Mutating a minibinder against ribosomal RNA methyltransferase H

The starting design is a 64-residue, three-helix minibinder that lays its first and third helices against ribosomal RNA large subunit methyltransferase H from Lysinibacillus sphaericus. Nothing here is measured: every structure and every effect on binding is a computed prediction.

Target sequence: MNITIVSVGKLKEKYLKMGIDEYVKRLGGYAKIDLIEVADEKAPEQLSDAEMEIVKKKEGERILAKISTDTYVIALAINGKMKTSEQMAADLESLMTYGKSKIAFVIGGSLGLHEDVLKRADEQQSFGKMTLPHQLMKLVLVEQVYRSFRIMKGEPYHK

Starting binder: GEEELEVLEENLDEFREMFDEVEELVKEDPEVANSEEAEEDMKQAENLFANMEEEIEELEKENQ

The binder's first helix runs from target M82, across a nonpolar patch around target L139 and V140, to target Y15. Its short second helix meets target K14 and M18, and its third returns from target Y15 toward the target loop bearing K129 and M130. Each round mutates the parent, the best binder so far, and only a predicted improvement replaces it.

Round 1 makes E10→K, M18→L, Q44→A and L48→F. Binder E10 hydrogen-bonds to target S85 near the like-charged E86, and binder M18 sits among target Y23, L139, V140 and E143. Q44 grazes target P133 and L136, while L48 meets target L132 and L136. Together the mutations are predicted to favor binding, and this becomes the parent. L18 keeps the methionine's partners, A44 stays peripheral, F48 retains target L132, and binder N11 gains a hydrogen bond to the target K83 backbone. K10 gives up its hydrogen bonds but may relieve charge repulsion, though no mutation can be credited alone.

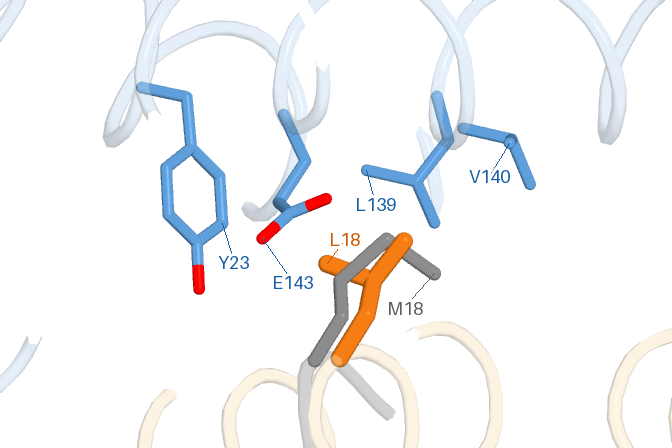
M18→L, with the old side chain gray, the new one orange, and target Y23, L139, V140 and E143 blue. Here and below, any dashes link polar atoms that lie close in one sampled model; the description keeps to bonds found in a majority of the models.

Round 2 tries E55→G, at a glutamate that forms a salt bridge with target K129. Under this mutation, predicted affinity goes down. Glycine makes no lasting contact, and both the lost bridge and glycine's poor fit to a helix may contribute.

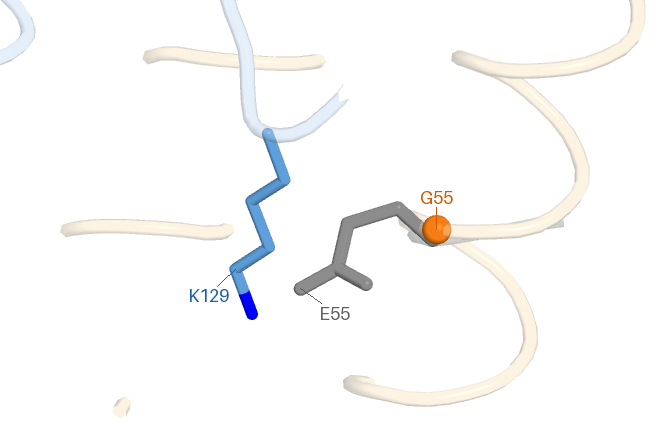
E55→G beside target K129.

Round 3 combines V7→I, N11→A, A45→G and F48→W. V7 lies along target M82, K83 and T84, N11 bonds to that stretch's backbone, A45 skims target L136, and F48 touches target L132. Following these mutations, modelled binding is greatly reduced. I7 and G45 keep similar contacts and W48 adds target V140, but A11 loses the hydrogen bond. That loss, or a helix loosened by glycine, could be responsible.

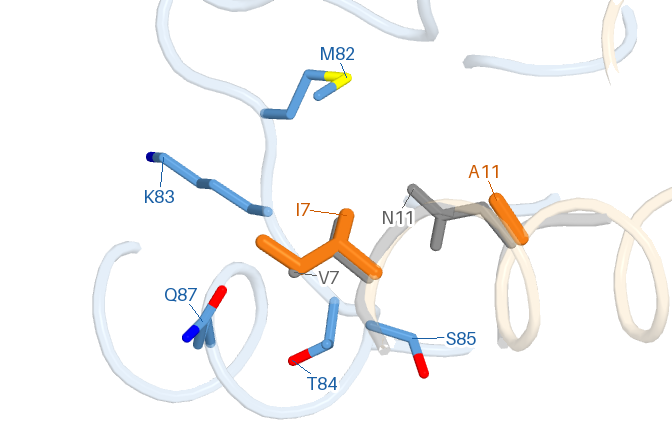
V7→I and N11→A near target M82, K83 and T84.

Round 4 introduces V26→K, V32→R, E37→K and E55→Y. Both valines cover target Y15 and M18, with V32 also reaching target K14, while E37 meets target E13 and E55 pairs with target K129. The set is predicted to strongly disfavor binding. K26 keeps only target Y15, and R32 only target M18. K37 and Y55 retain their neighbors, without the salt bridge. Long, charged side chains probably cover the nonpolar patch less well than valines.

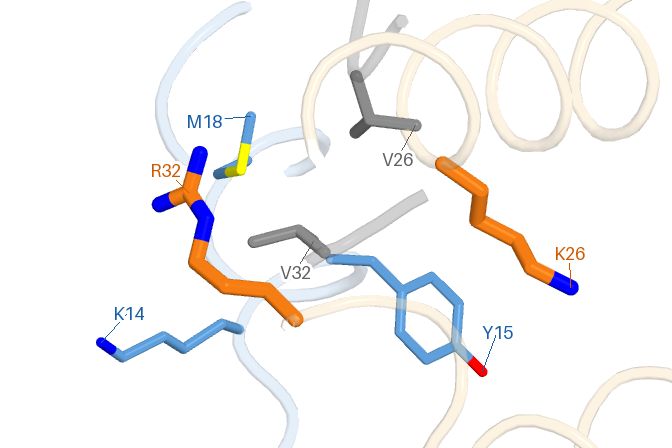
V32→R and V26→K near target K14, Y15 and M18.

Round 5 tests V7→I alone, against target M82, K83 and T84. Computed affinity holds steady, and the parent stays. Isoleucine touches the same residues, so its extra carbon seems to add little.

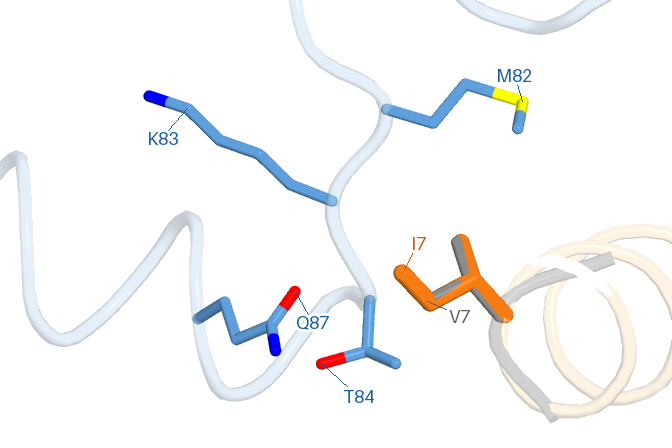
V7→I beside target M82, K83 and T84.

Round 6 makes L25→V, V32→N and A38→L. L25 touches target M18 and E22, V32 spans target K14, Y15 and M18, and A38 abuts target Y15. Afterward, predicted binding is much weaker. V25 loses target M18, N32 hydrogen-bonds to target K14 but leaves the tyrosine, and L38 stays against it. Thinner nonpolar cover or crowding by the larger leucine may be the cause.

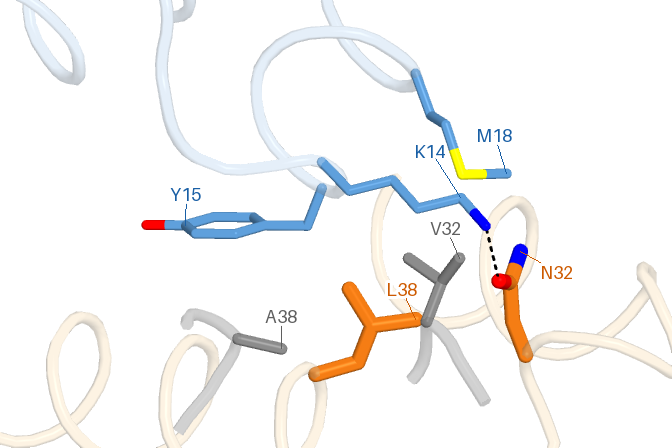
V32→N and A38→L near target K14, Y15 and M18.

Round 7 tries D41→L. The aspartate lies against target Y15, L16 and L136, close to the negative charge of target E13. This mutation is predicted to favor binding and is carried forward. Leucine contacts all of these residues, plausibly suiting their largely nonpolar surface while removing a repulsion.

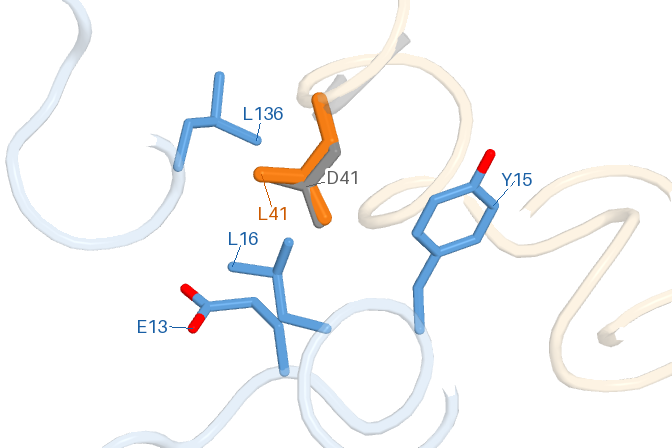
D41→L among target E13, Y15, L16 and L136.

Round 8 applies V7→I to the new parent, where valine still meets target M82, K83 and T84. Predicted affinity stays level. The contacts are unchanged, suggesting that either branched side chain serves.

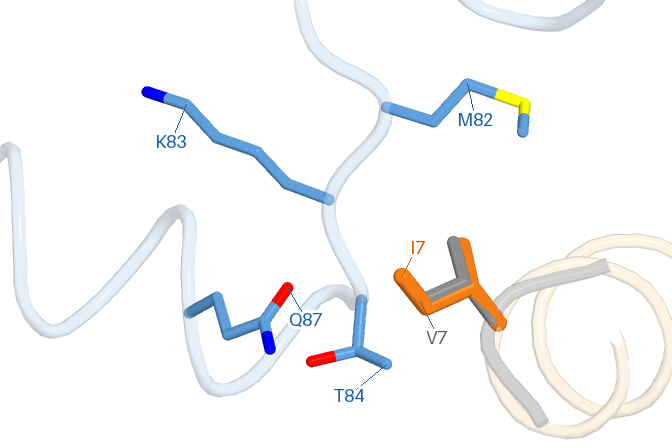
V7→I with target M82, K83, T84 and Q87.

Round 9 combines F15→L, L18→Y and L41→F. F15 rests on target F127, V140 and Q144, L18 sits between target Y23 and V140, and L41 spans target E13 to L136. Following these mutations, modelled binding is sharply reduced. L15 keeps only target V140, Y18 leaves that valine and bonds to the target L139 backbone, and F41 trades target E13 for L139. Redistributing bulk probably spoils the central fit.

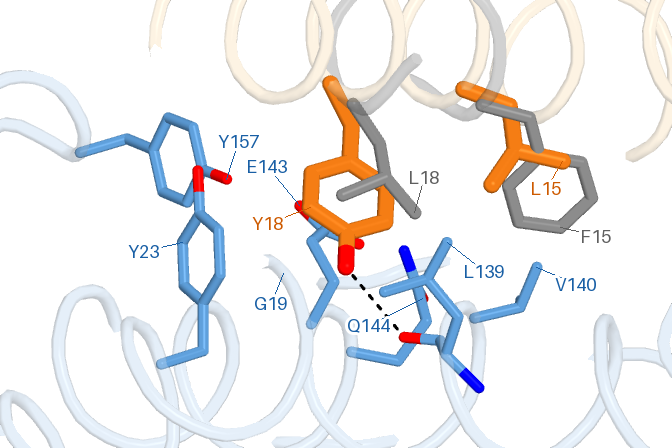
L18→Y and F15→L near target Y23, L139, V140 and Q144.

Round 10 makes V7→N, again beside target M82, K83 and T84. The mutation is expected to disfavor binding. Asparagine holds only target T84, likely because a polar amide is a poor partner for methionine and the carbon stem of lysine.

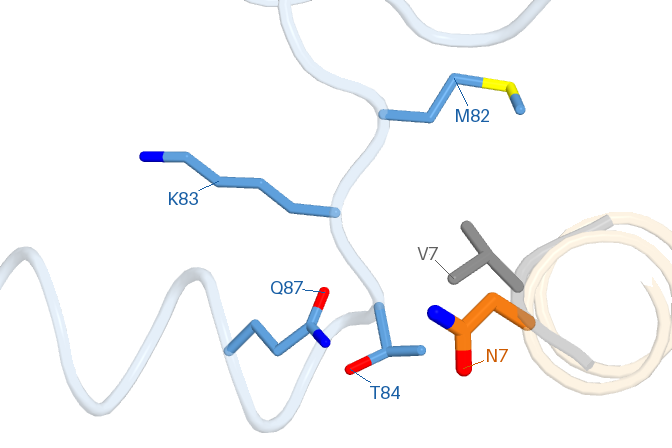
V7→N beside target M82, K83 and T84.

Round 11 joins V7→I with M42→R and N51→Q. V7 lines target M82 through T84, M42 touches target Y15, and N51 touches target M130. Under these mutations, predicted affinity goes up, giving a new parent. I7 and Q51 keep their partners. R42 largely withdraws from target Y15, while binder E23 now lies against that tyrosine and hydrogen-bonds to it. Since V7→I alone is neutral, the gain may involve the other mutations and this new bond.

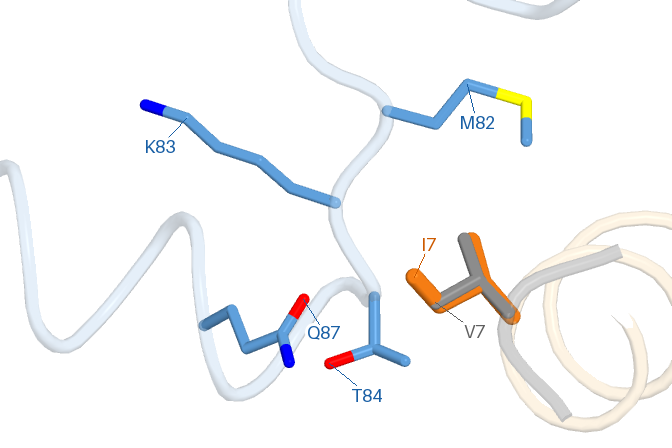
V7→I alongside target M82, K83, T84 and Q87.

Round 12 introduces E4→F, L18→Y, E21→W and E55→Q. E4 touches target M82, L18 occupies the site by target V140, E21 forms a salt bridge with target R26, and E55 now only brushes target K129 and M130. Following the changes, computed binding is greatly reduced. F4 keeps its partner, and Q55 bonds to the target K129 backbone. W21 exchanges the bridge for target E22, Y23 and H158, while Y18 bonds to the target G19 backbone and again loses target V140. Tyrosine may be too large here, though it is not tested alone.

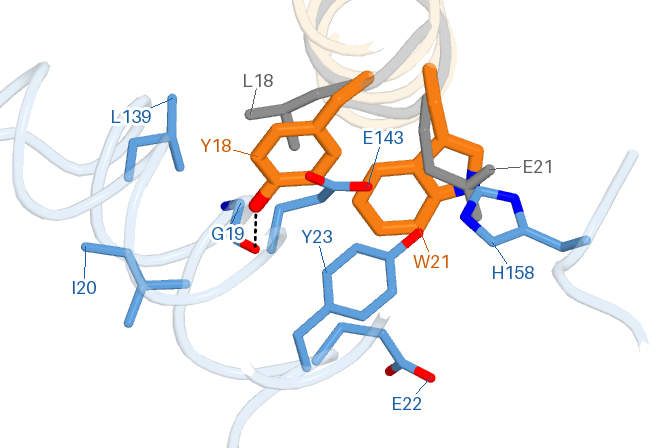
L18→Y and E21→W near target G19, E22, Y23 and H158.

Round 13 makes L18→G, E21→T, E37→D and E55→R. L18, E21 and E55 start as just described, and E37 touches target E13 and bonds to the target K14 backbone. The set has a neutral predicted influence on binding. G18 loses the leucine's contacts but bonds through its backbone to target Y23, which T21 also touches. D37 keeps target E13, and R55 meets target M130. Binder F19 now reaches target V140, perhaps compensating for the missing leucine.

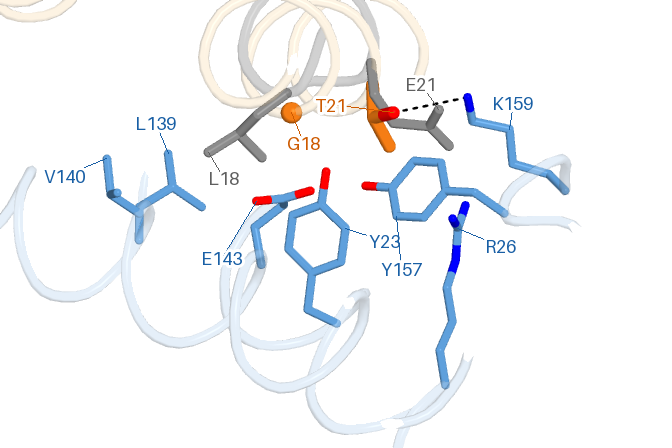
L18→G and E21→T near target Y23, R26, L139 and V140.

Round 14 combines F15→R, E21→H and E23→N. F15 contacts target F127, V140 and Q144, E21 pairs with target R26, and E23 bonds to target Y15. Modelled affinity holds steady. R15 retains target F127 and V140, possibly through its long carbon stem. H21 swaps the salt bridge for a hydrogen bond to target Y23, and N23 preserves the bond to target Y15.

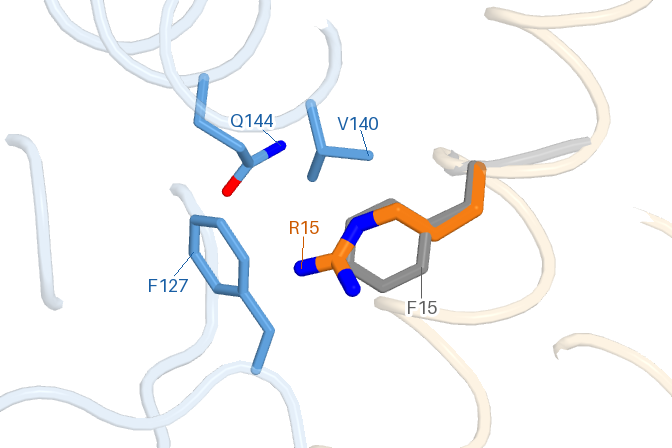
F15→R among target F127, V140 and Q144.

Round 15 tries N11→W, L18→M, E21→D and L41→S. N11 bonds to the target K83 backbone, E21 pairs with target R26, and the leucines sit by target V140 and Y15 respectively. Predicted binding is essentially unaltered. W11 keeps the bond and adds target M82 and F127, while binder M18 and D21 preserve the earlier contacts. S41 loses target E13 and L136, so gains and losses may cancel.

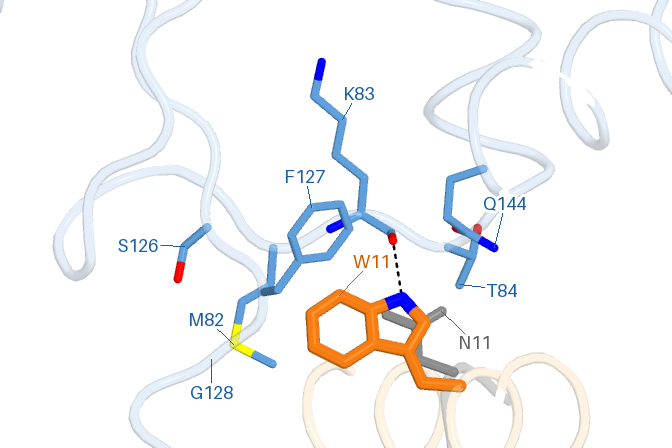
N11→W near target M82, K83 and F127.

Round 16 makes E37→D, L41→D, A45→G and E55→R. E37 and L41 both touch target E13, while A45 grazes target L136 and E55 target K129. The computed influence on binding is neutral. Both aspartates sit near the like charge of target E13, G45 and R55 contribute little contact, and binder Q51 gains a bond to the target T131 backbone. The contacts do not clearly explain why undoing round 7 costs so little.

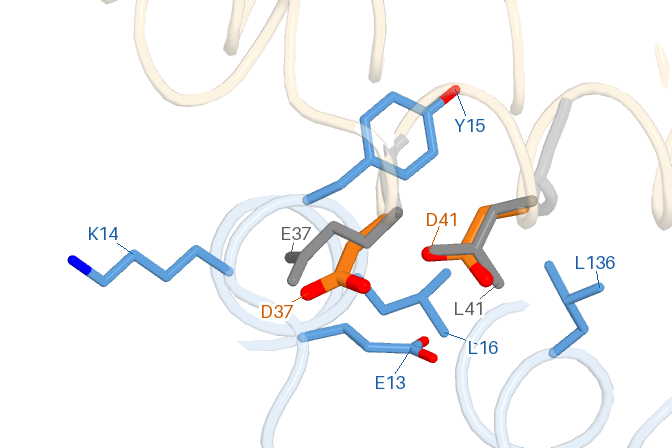
L41→D and E37→D near target E13, Y15, L16 and L136.

Round 17 combines E21→H, E23→N and E46→D. E21 pairs with target R26, E23 bonds to target Y15, and E46 has no stable target partner. Under these mutations, expected affinity stays about the same. H21 bonds to target Y23, N23 keeps its tyrosine bond, and D46 remains unengaged, suggesting an even exchange of polar contacts.

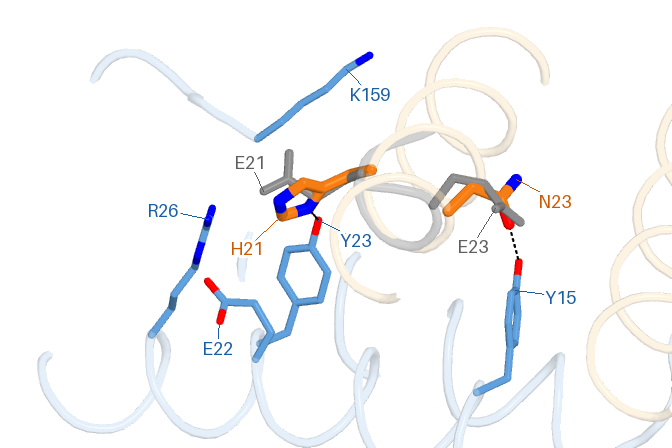
E21→H and E23→N near target Y15, Y23 and R26.

Round 18 introduces I7→N, E17→D, F19→W and D29→L. I7 lines target M82 through T84, E17 forms a salt bridge with target R147, F19 rests on target L136 and L139, and D29 skims target M18. Following these mutations, predicted binding is much reduced. L29 settles against target M18, but N7 keeps only target T84, D17 trades its bridge for a bond to target H158, and W19 shifts from target L139 to Y15. Given round 10, asparagine probably explains part of the loss.

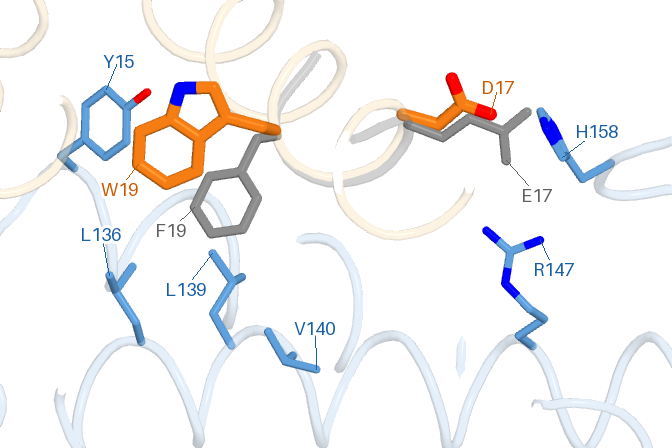
F19→W and E17→D near target Y15, L136, R147 and H158.

Round 19 makes F15→L, F19→Y, L25→E and Q51→H. F15 and F19 cover the patch that includes target F127, L136 and V140, L25 touches target E22, and Q51 touches target M130. The set is predicted to strongly disfavor binding. H51 keeps its partner, but L15 retains only target V140, Y19 merely grazes target Y15, and E25 meets target M18 near the like-charged E22. Lost nonpolar contact and added repulsion are both plausible causes.

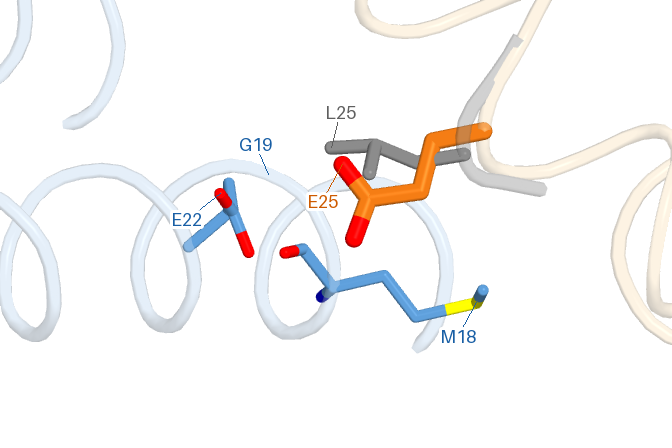
L25→E near target M18, G19 and E22.

The best design comes from round 11 and carries V7→I, E10→K, M18→L, D41→L, M42→R, Q44→A, L48→F and N51→Q. It is predicted to bind far better than the start, with a confidently modelled interface.

Final binder: GEEELEILEKNLDEFRELFDEVEELVKEDPEVANSEEAEELRKAAENFFAQMEEEIEELEKENQ

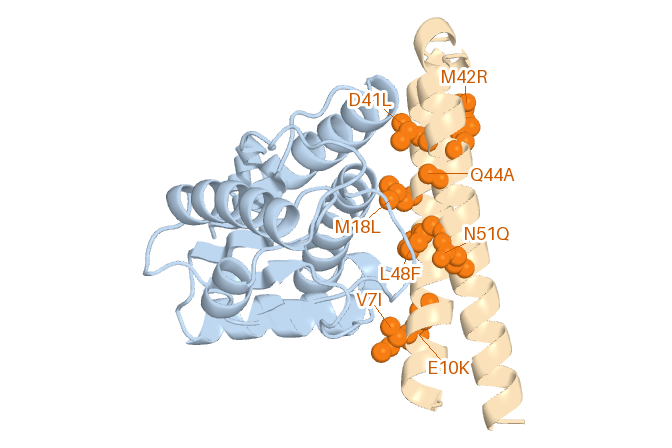
The final complex, with the target pale blue, the binder pale orange and the mutated side chains as orange spheres.

The predictions favor a nonpolar center, with binder F15, L18 and F19 over target F127, L136, L139 and V140. They also favor valine or isoleucine at binder position 7, valines at 26 and 32, and leucine at 41, the only mutation to help on its own. There is some latitude, since arginine at 15, glycine at 18, and serine or aspartate at 41 each appear in neutral combinations. Around this center, the favored design keeps polar side chains that hydrogen-bond to target Y15 and the K83 backbone, and glutamates facing target R147.

On their own, asparagine at binder position 7 and glycine at 55 are predicted to weaken binding. Leucine at 15, tyrosine at 18, tryptophan or tyrosine at 19, and polar or charged residues at 25, 26 and 32 also look best avoided, although that evidence comes only from combined mutations.